The target was a rhodanese domain-containing protein from Boreoeutheria, possibly a single domain of it. Its site combined helix, strand and loop, with hydrophobic side chains among polar and charged ones. Every structure and binding outcome here was computed, and nothing was measured.

Target sequence: MAGEPTVSLPELRSLLASGRARLFDVRSREEAAAGTIPGALNIPVSELESALQMEPAAFKALYSAEKPKLEENLIFFCQIGKRGLQATQLAQRLGYKGYGLLAGRW

Starting nanobody, the first template: QVQLVESGGGLVQVGGSLRLSCVVSGSISDDYWTGWYRQAPGKRREMVADIIIDELIMYAGSVKGRFTISRDNAKKTSYLQMNNVKPEDTGVYYCRLLSGDDYWGQGTQVTVSS

Predicted starting complex, target first:
């Protein structure tokens, strides 16, 4: 596959406006508690695989949010490093449409 | 070449206000991620505020409600309005811009005195 699965800022704006995008902060709970993107759901990359494989009711109980559907666009944020890329690849292996938020440009 | 020039740093009394500016020179895309980071003596550099897009602005919890990030795209300038400053706000403030590449300014010193 050519290139990294990233979303440009114009694409991010379009996806958010569509109402079909889900934004995730894949940094640690401590990092997200110190400040995160409004509307993002924090799921540390270390537990993302388990989270996306659990039953919808269990997901909702644990994260207080609906489990993402396969047709939604999942956008993974981290500030520094490769956690956004790791999350994107993991989600894609599980059948989701996953994208990194400028992860390859950090 | 893209260059970032910070200004507006200096000495400010506790409870006071200060406004930092970051002017971008050179050619950049119309869409860019910009933000402010700071580093206190003996500490790691930390995020203060980021504008990813105008709809998605992120603040460190320690500054939320006191600081405001904004930008003027016509002037290629970002601002950090610092209100009700505290001693722990002392440090070097860096402008950051992500537009293809990751750019940092040289930093501007902010010192909060009692």
């Amino acid at each position: 596959m050519a290139g990294e699965p990233t979303v440009s800022l114009p694409e991010l704006r379009s996806l958010l406006a569509s109402g079909r995008a889900r934004l995730f902060d894949v940094r640690s709970r401590e990092e997200a508690a110190a400040g995160t993107i409004p509307g993002a759901l924090n799921i540390p990359v270390s537990e993302l695989e388990s989270a996306l494989q659990m039953e919808p009711a269990a997901f909702k109980a644990l994260y207080s949010a609906e489990k993402p559907k396969l047709e939604e666009n999942l956008i993974f944020f981290c500030q520094i490093g490769k956690r956004g890329l790791q999350a994107t690849q993991l989600a894609q292996r599980l059948g989701y449409k996953g994208y990194g938020l400028l992860a390859g440009r950090w | 070449q893209v260059q970032l020039v910070e200004s507006g740093g200096g000495l400010v009394q506790v409870g006071g206000s200060l406004r930092l500016s970051c002017v971008v020179s050179g050619s950049i895309s119309d869409d860019y991620w910009t933000g402010w980071y700071r580093q206190a003596p003996g500490k790691r550099r930390e995020m203060v505020a980021d504008i990813i897009i105008d709809e998605l602005i992120m603040y460190a919890g320690s500054v939320k409600g006191r600081f405001t990030i904004s930008r003027d795209n016509a002037k290629k300038t970002s601002y950090l309005q610092m209100n009700n400053v505290k001693p722990e706000d002392t440090g070097v403030y860096y402008c950051r811009l992500l537009s293809g590449d990751d750019y940092w300014g040289q930093g501007t010193q902010v010192t909060v005195s009692s």

Both chains were numbered sequentially, without an antibody scheme, and all mutations were in the binder. Initially, binder CDR2 lay across target Leu9, Leu12, Leu16, Ile37 and Phe77, with binder Glu55 salt-bridged to target Arg13. Each step was compared with the template, the best design up to then.

Step 1 combined Ile52Ala in CDR2 with Arg96Gln in CDR3, and predicted affinity sank far below the template's. Ile52 had rested against target Ile37, Phe77 and Leu101, while Arg96 had grazed target Gln79 and Ile80. The variant could not be placed confidently. Lost hydrophobic bulk was a plausible cause, though neither mutation was isolated.

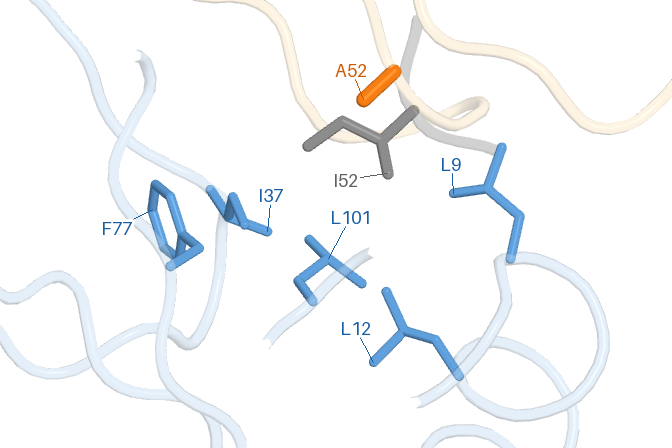
Ile52Ala near target Ile37, Phe77 and Leu101, with the old side chain gray, the new one orange and target residues blue. Each close-up shows one of several predicted models, with close polar atoms joined by dashes; only those that persist from model to model count as bonds in the text.

Step 2 introduced Asp50Ser in CDR2 and Ser99Arg in CDR3, and the prediction was tighter binding. Position 50 gave up its hydrogen bond to target Gln79, while the longer Arg99 just reached target Ala103 and Gly104. The pose shifted, bringing binder Leu56 against target Leu12 and Leu101 and breaking binder Asp31's salt bridge to target Arg13. Neither mutation could be credited alone, and both entered the template.

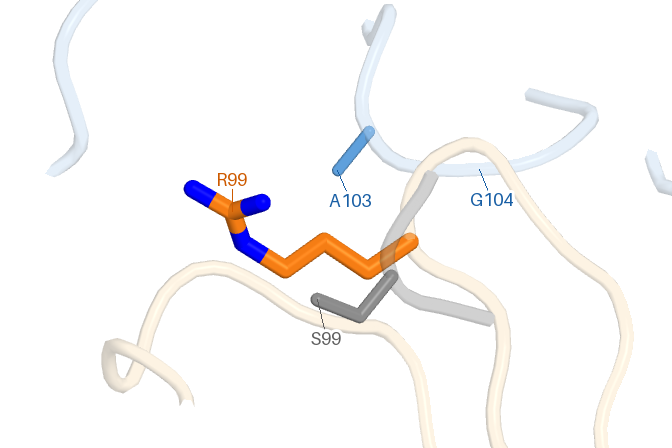
Ser99Arg near target Ala103 and Gly104, with the old binder laid onto the new pose.

In step 3, with Gly100Tyr in CDR3, the binder was expected to hold the target less avidly. The ring merely traded a faint contact with target Gly104 for one with Arg105, and binder Glu55 lost its salt bridge. This loop may have needed glycine's small size or flexibility.

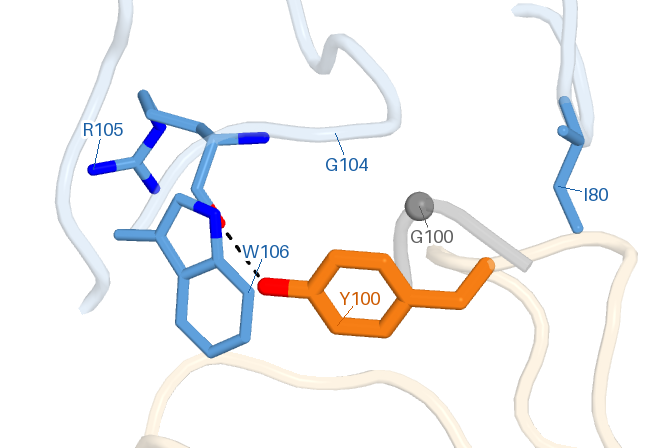
Gly100Tyr among target Ile80, Gly104, Arg105 and Trp106.

Engineered into the template in step 4, Ile53Gln, Arg96Phe and Leu98Ser greatly loosened modelled binding. Phe96 settled against target Gln79 and Ile80, and Ser98 hydrogen-bonded to the Gln79 backbone. However, Ile53 in CDR2 had covered target Leu9, Leu12 and Arg13, whereas polar Gln53 only brushed Leu9. Binder Leu56 also left target Leu12, Leu16 and Leu101. The CDR3 gains apparently could not repay the lost hydrophobic packing.

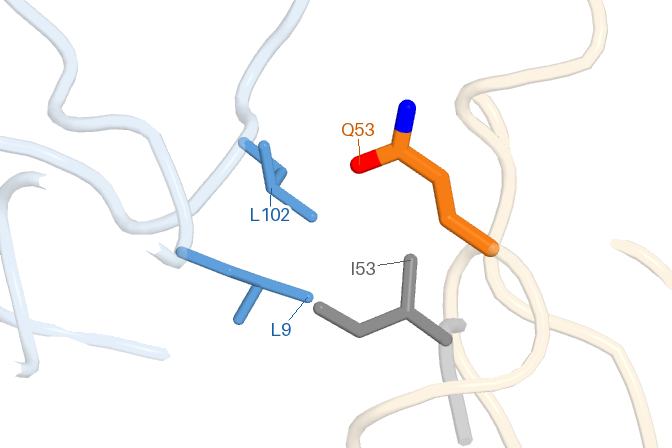
Ile53Gln near target Leu9 and Leu102, with the old binder laid onto the new pose.

Step 5 made Asp30Asn and Asp31Asn in CDR1, and computed affinity fell below the template's. Both aspartates had skimmed target Leu9. Asn30 made no lasting contact, Asn31 met target Trp106, and binder Ile53 lost its packing against target Arg13. Removing negative charge may have mattered at an arginine-bearing site, although neither aspartate formed a salt bridge in this template.

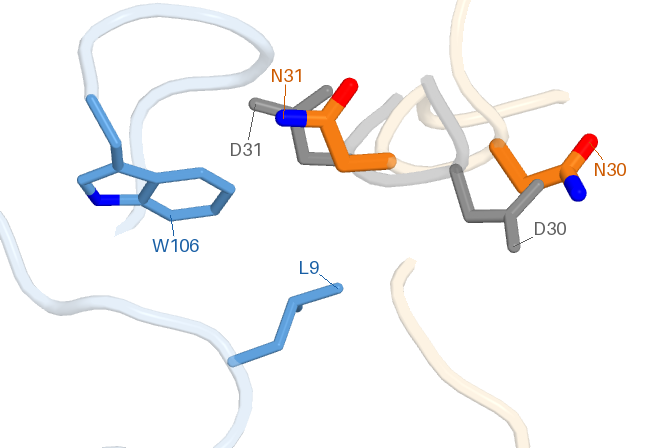
Asp30Asn and Asp31Asn near target Leu9 and Trp106.

Step 6 introduced Trp33Phe in CDR1 with Ile52Arg, and much looser binding was predicted. Trp33 had leaned on target Ile37, and Ile52 on target Leu9, but no reliable pose emerged for the variant. A smaller ring and a charge among leucines were both possible liabilities.

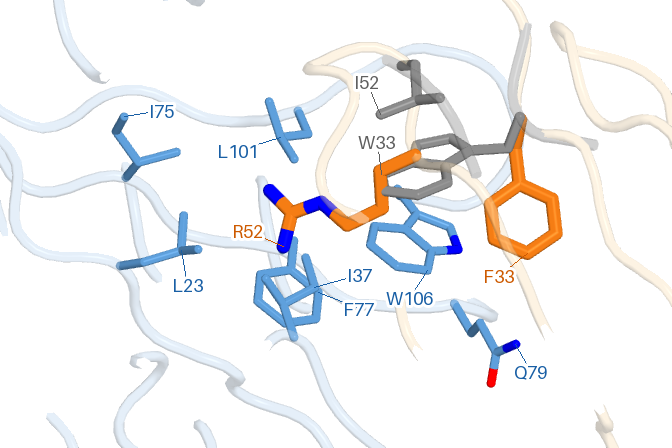
Trp33Phe and Ile52Arg near target Ile37, Phe77 and Leu101, with the variant laid onto the earlier pose.

In step 7, with Leu98Ala in CDR3, the binder was expected to grip more avidly. Leucine had hardly reached target Gln79, yet alanine fitted against both Gln79 and Ile80. Binder Arg96 also closed on Gln79, and binder Trp33 and Ile52 on target Leu102. The shorter side chain probably let the surfaces approach more closely. Ala98 joined the template.

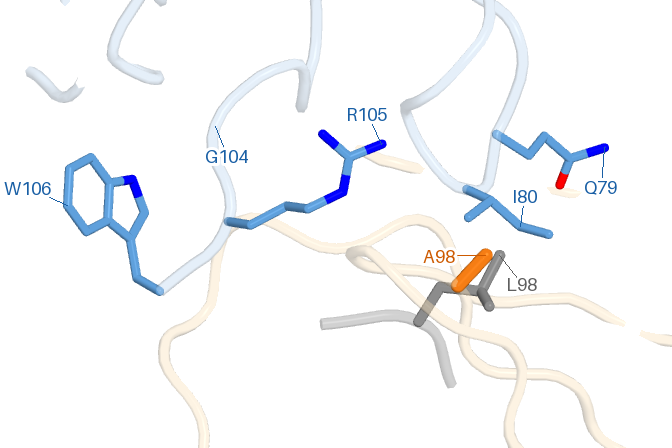
Leu98Ala beside target Gln79 and Ile80.

Placed in the template in step 8, Asp102Glu in CDR3 loosened predicted binding. Aspartate had sat against target Ile80, which glutamate only grazed, and binder Trp33 and Ala98 lost their packing on target Gln79. With the charge unchanged, the extra length seemed to fit poorly in this background.

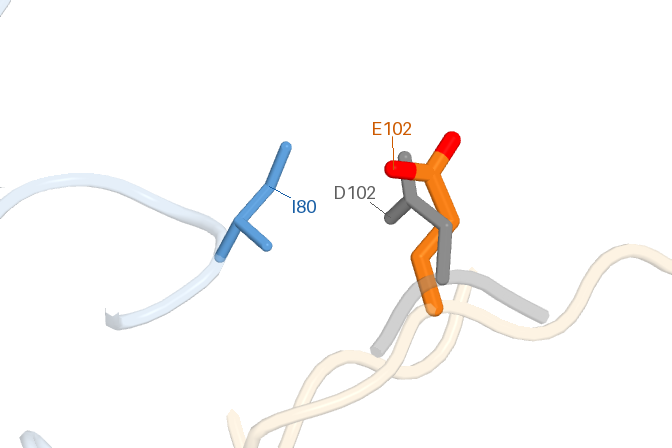
Asp102Glu beside target Ile80.

Step 9 combined Ser50Asp, Ile52Tyr and Asp102Glu, and predicted affinity rose above the template's. Ile52 had contacted target Leu9 and Leu102, whereas the broader tyrosine spanned Leu12, Leu101 and Leu102, and binder Leu56 left Leu12. Asp50 kept the hydrogen bond that Ser50 had by then formed with target Gln79. Glu102 now lay against target Ile80, so its fit apparently depended on the accompanying changes. The gain could not be assigned to one mutation, and all three were carried forward.

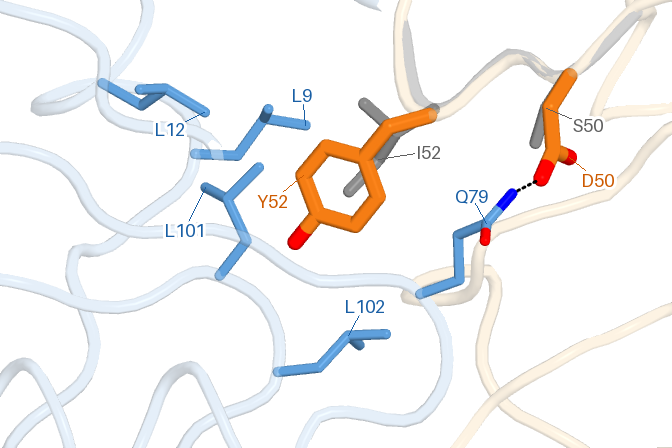
Ile52Tyr and Ser50Asp with target Leu12, Gln79, Leu101 and Leu102.

Step 10 introduced Asp50Asn, Ile53Val and Leu56Tyr, all in CDR2, and the model gave far looser binding. In the template, Asp50 bonded to target Gln79, Ile53 covered target Leu9, Leu12 and Arg13, and Leu56 lay between target Leu16 and Ile37. No dependable pose remained. Valine may have underfilled its place, or tyrosine crowded its own.

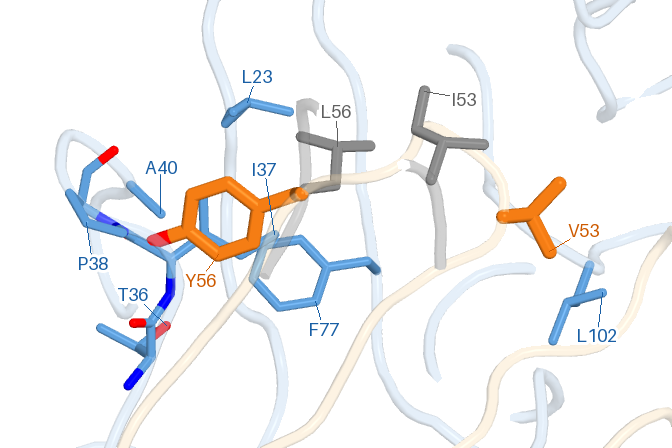
Leu56Tyr and Ile53Val near target Leu23, Ile37 and Phe77, with the variant laid onto the earlier pose.

In step 11, with Tyr59Gly in CDR2 and Arg96Lys, the binder was predicted to bind much less avidly. Tyr59 had only skirted target Ala34, Gly35 and Thr36, and glycine no longer reached Thr36. Lys96 hydrogen-bonded to target Gln79, where arginine had packed, and binder Leu56 moved from target Leu16 to Leu9 and Leu12. These modest changes did not readily explain so large a drop.

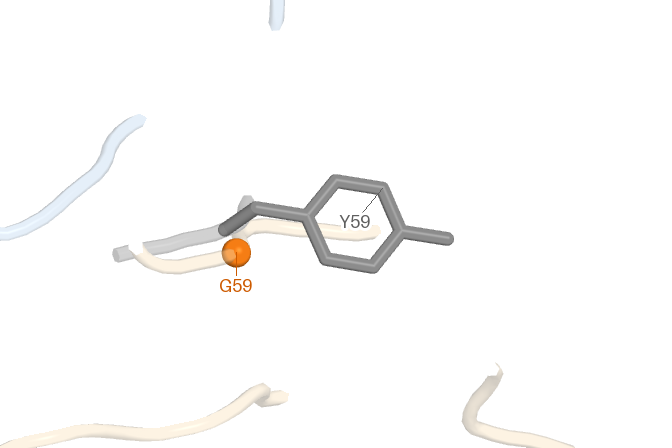
Tyr59Gly, with no target residue close enough to be drawn.

Built into CDR2 in step 12, Ile57Leu and Tyr59Gln sharply loosened computed binding. Leu57 kept isoleucine's light contacts with target Thr36, Ile37 and Pro38, while Gln59 lost touch with Thr36. Farther away, binder Ala98 came off target Gln79 and binder Arg99 off target Trp106. These peripheral positions may have supported the binder's shape more than they gripped the target.

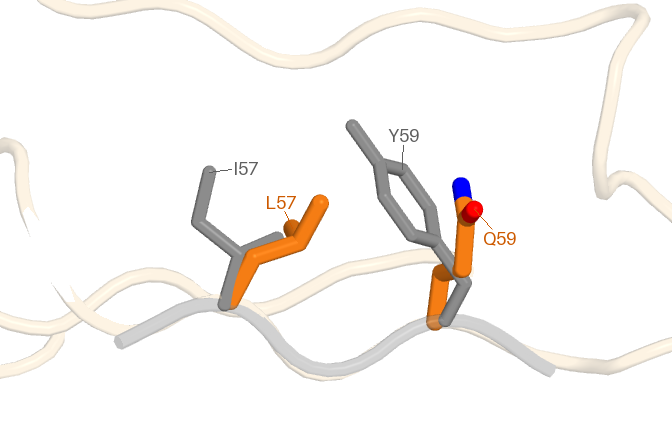
Ile57Leu and Tyr59Gln, with no target residue near enough to show.

Step 13 combined Asp50Leu, Arg96Leu and Gly100Tyr, and modelled affinity sank far below the template's. Asp50 and Arg96 had both engaged target Gln79, and Gly100 had formed a backbone-to-backbone hydrogen bond with target Ile80. The variant's placement was uncertain. Leucine side chains could not hydrogen-bond to the glutamine, and Tyr100 had already been unfavorable alone.

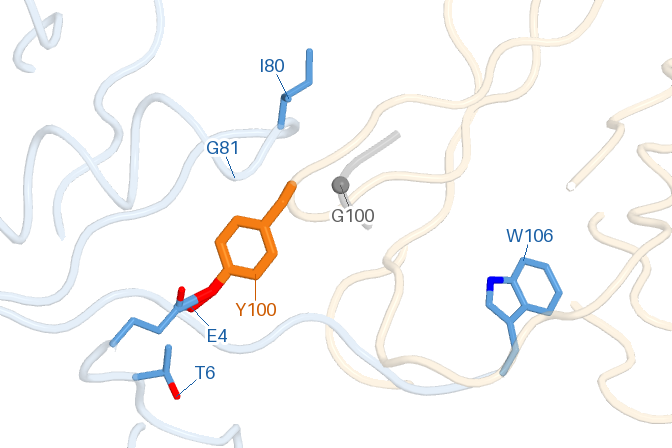
Gly100Tyr near target Ile80, Gly81 and Trp106.

Step 14 introduced Tyr52Trp, Tyr59Ile and Arg99His, and much weaker binding was predicted. Trp52 kept target Leu12 and Leu101 but lost Leu102, and Ile59 fell short of target Thr36. Arg99 had hydrogen-bonded to the backbone of target Arg105 and lain against Trp106, whereas the shorter histidine only brushed Arg105. Any of these losses could have contributed.

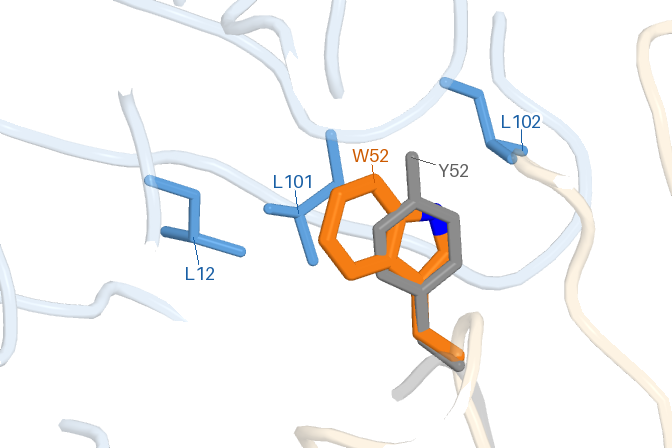
Tyr52Trp with target Leu12, Leu101 and Leu102.

In step 15, with Ile57Arg and Arg96Val, the binder was expected to bind far less avidly. Ile57 had lightly contacted target Thr36, Ile37 and Pro38, and Arg96 had rested on target Gln79. No trustworthy pose was found. Valine perhaps lacked the reach for Gln79, but the new charge at position 57 was also suspect.

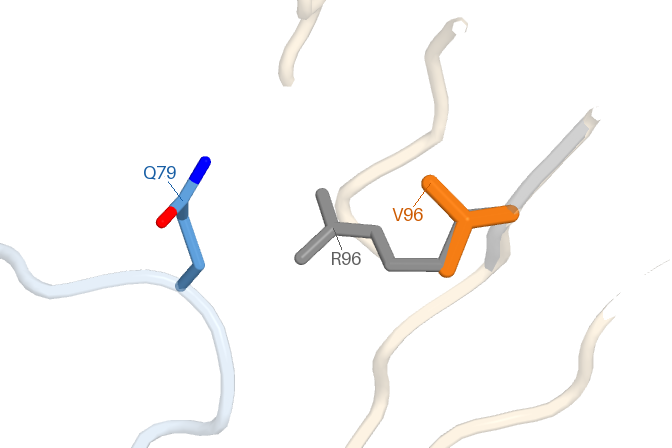
Arg96Val near target Gln79, with the variant laid onto the earlier pose.

Made in the template in step 16, Tyr52Val loosened predicted binding. Valine kept target Leu101 and Leu102 but lost Leu12, which binder Leu56 took up. Binder Ala98 and Glu102 also lost their packing on target Gln79 and Ile80, respectively. This single mutation showed tyrosine to be favored over valine, probably because its ring bridged the leucine patch.

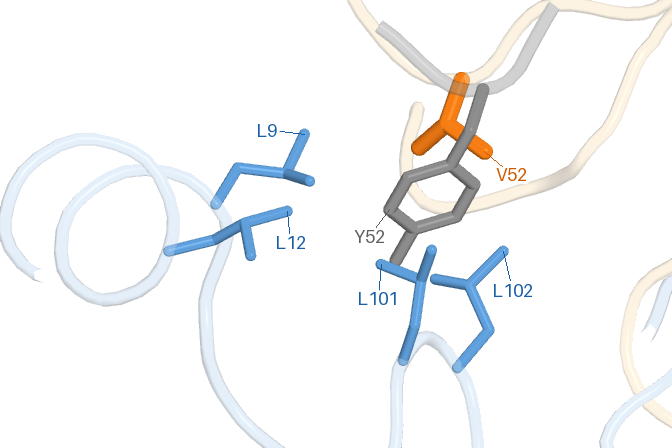
Tyr52Val among target Leu9, Leu12, Leu101 and Leu102.

Step 17 paired Tyr52Asn with Ile53Glu, and computed affinity dropped far below the template's. The original residues had together covered target Leu9, Leu12, Arg13, Leu101 and Leu102, and the variant found no convincing pose. Polar side chains probably suited this largely hydrophobic surface poorly, even with Arg13 available to pair with glutamate.

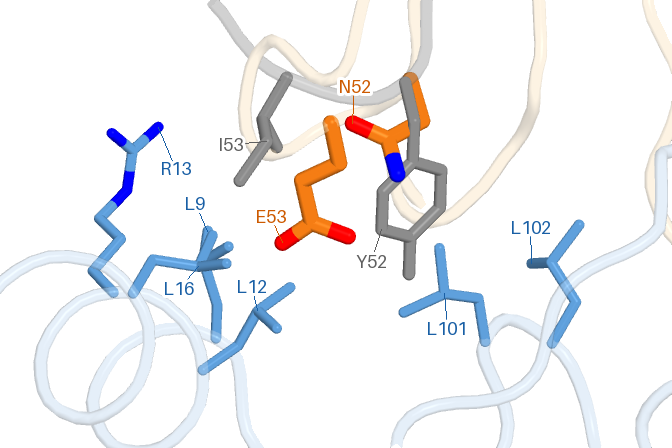
Tyr52Asn and Ile53Glu near target Leu9, Leu12, Arg13 and Leu101, with the variant laid onto the earlier pose.

The best design overall came from step 9. It differed from the start by Ile52Tyr, Leu98Ala, Ser99Arg and Asp102Glu, and was predicted to bind far better, through a confidently modelled interface.

Final sequence: QVQLVESGGGLVQVGGSLRLSCVVSGSISDDYWTGWYRQAPGKRREMVADIYIDELIMYAGSVKGRFTISRDNAKKTSYLQMNNVKPEDTGVYYCRLARGDEYWGQGTQVTVSS

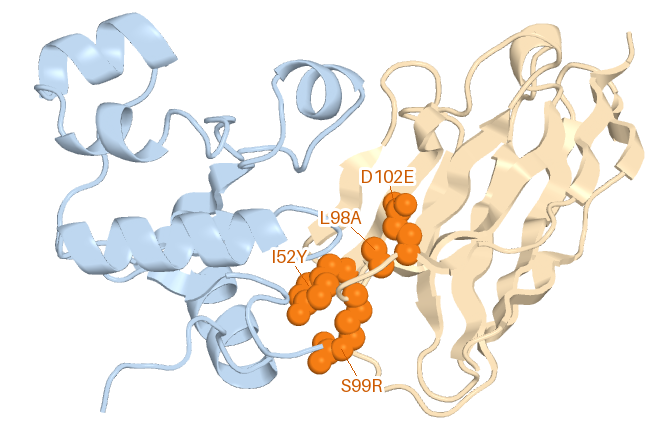
The final complex, with the target pale blue, the binder pale orange and side chains differing from the start as orange spheres.

The predictions favored broad hydrophobic cover from the binder: Tyr52 on target Leu12, Leu101 and Leu102, Ile53 on Leu9 and Leu12, and Leu56 on Leu16 and Ile37. Binder Trp33 and Met58 both lay on target Ile37, Phe77 and Gln79, while acidic binder Glu55 paired with target Arg13. Target Gln79 took hydrogen bonds from binder Tyr37 and Asp50, with binder Arg96 alongside. In CDR3, the models favored small residues, Ala98 and Gly100, beside target Gln79 and Ile80, and the best design reached target Arg105 and Trp106 with a long Arg99.

The predictions disfavored bulk at binder positions 98 and 100, valine in place of Tyr52, and neutralizing Asp30 and Asp31 together. Small polar or charged residues at 52 or 53, and replacements of Ile57, Tyr59 or Arg96, also fared poorly, though these were only tried alongside other mutations.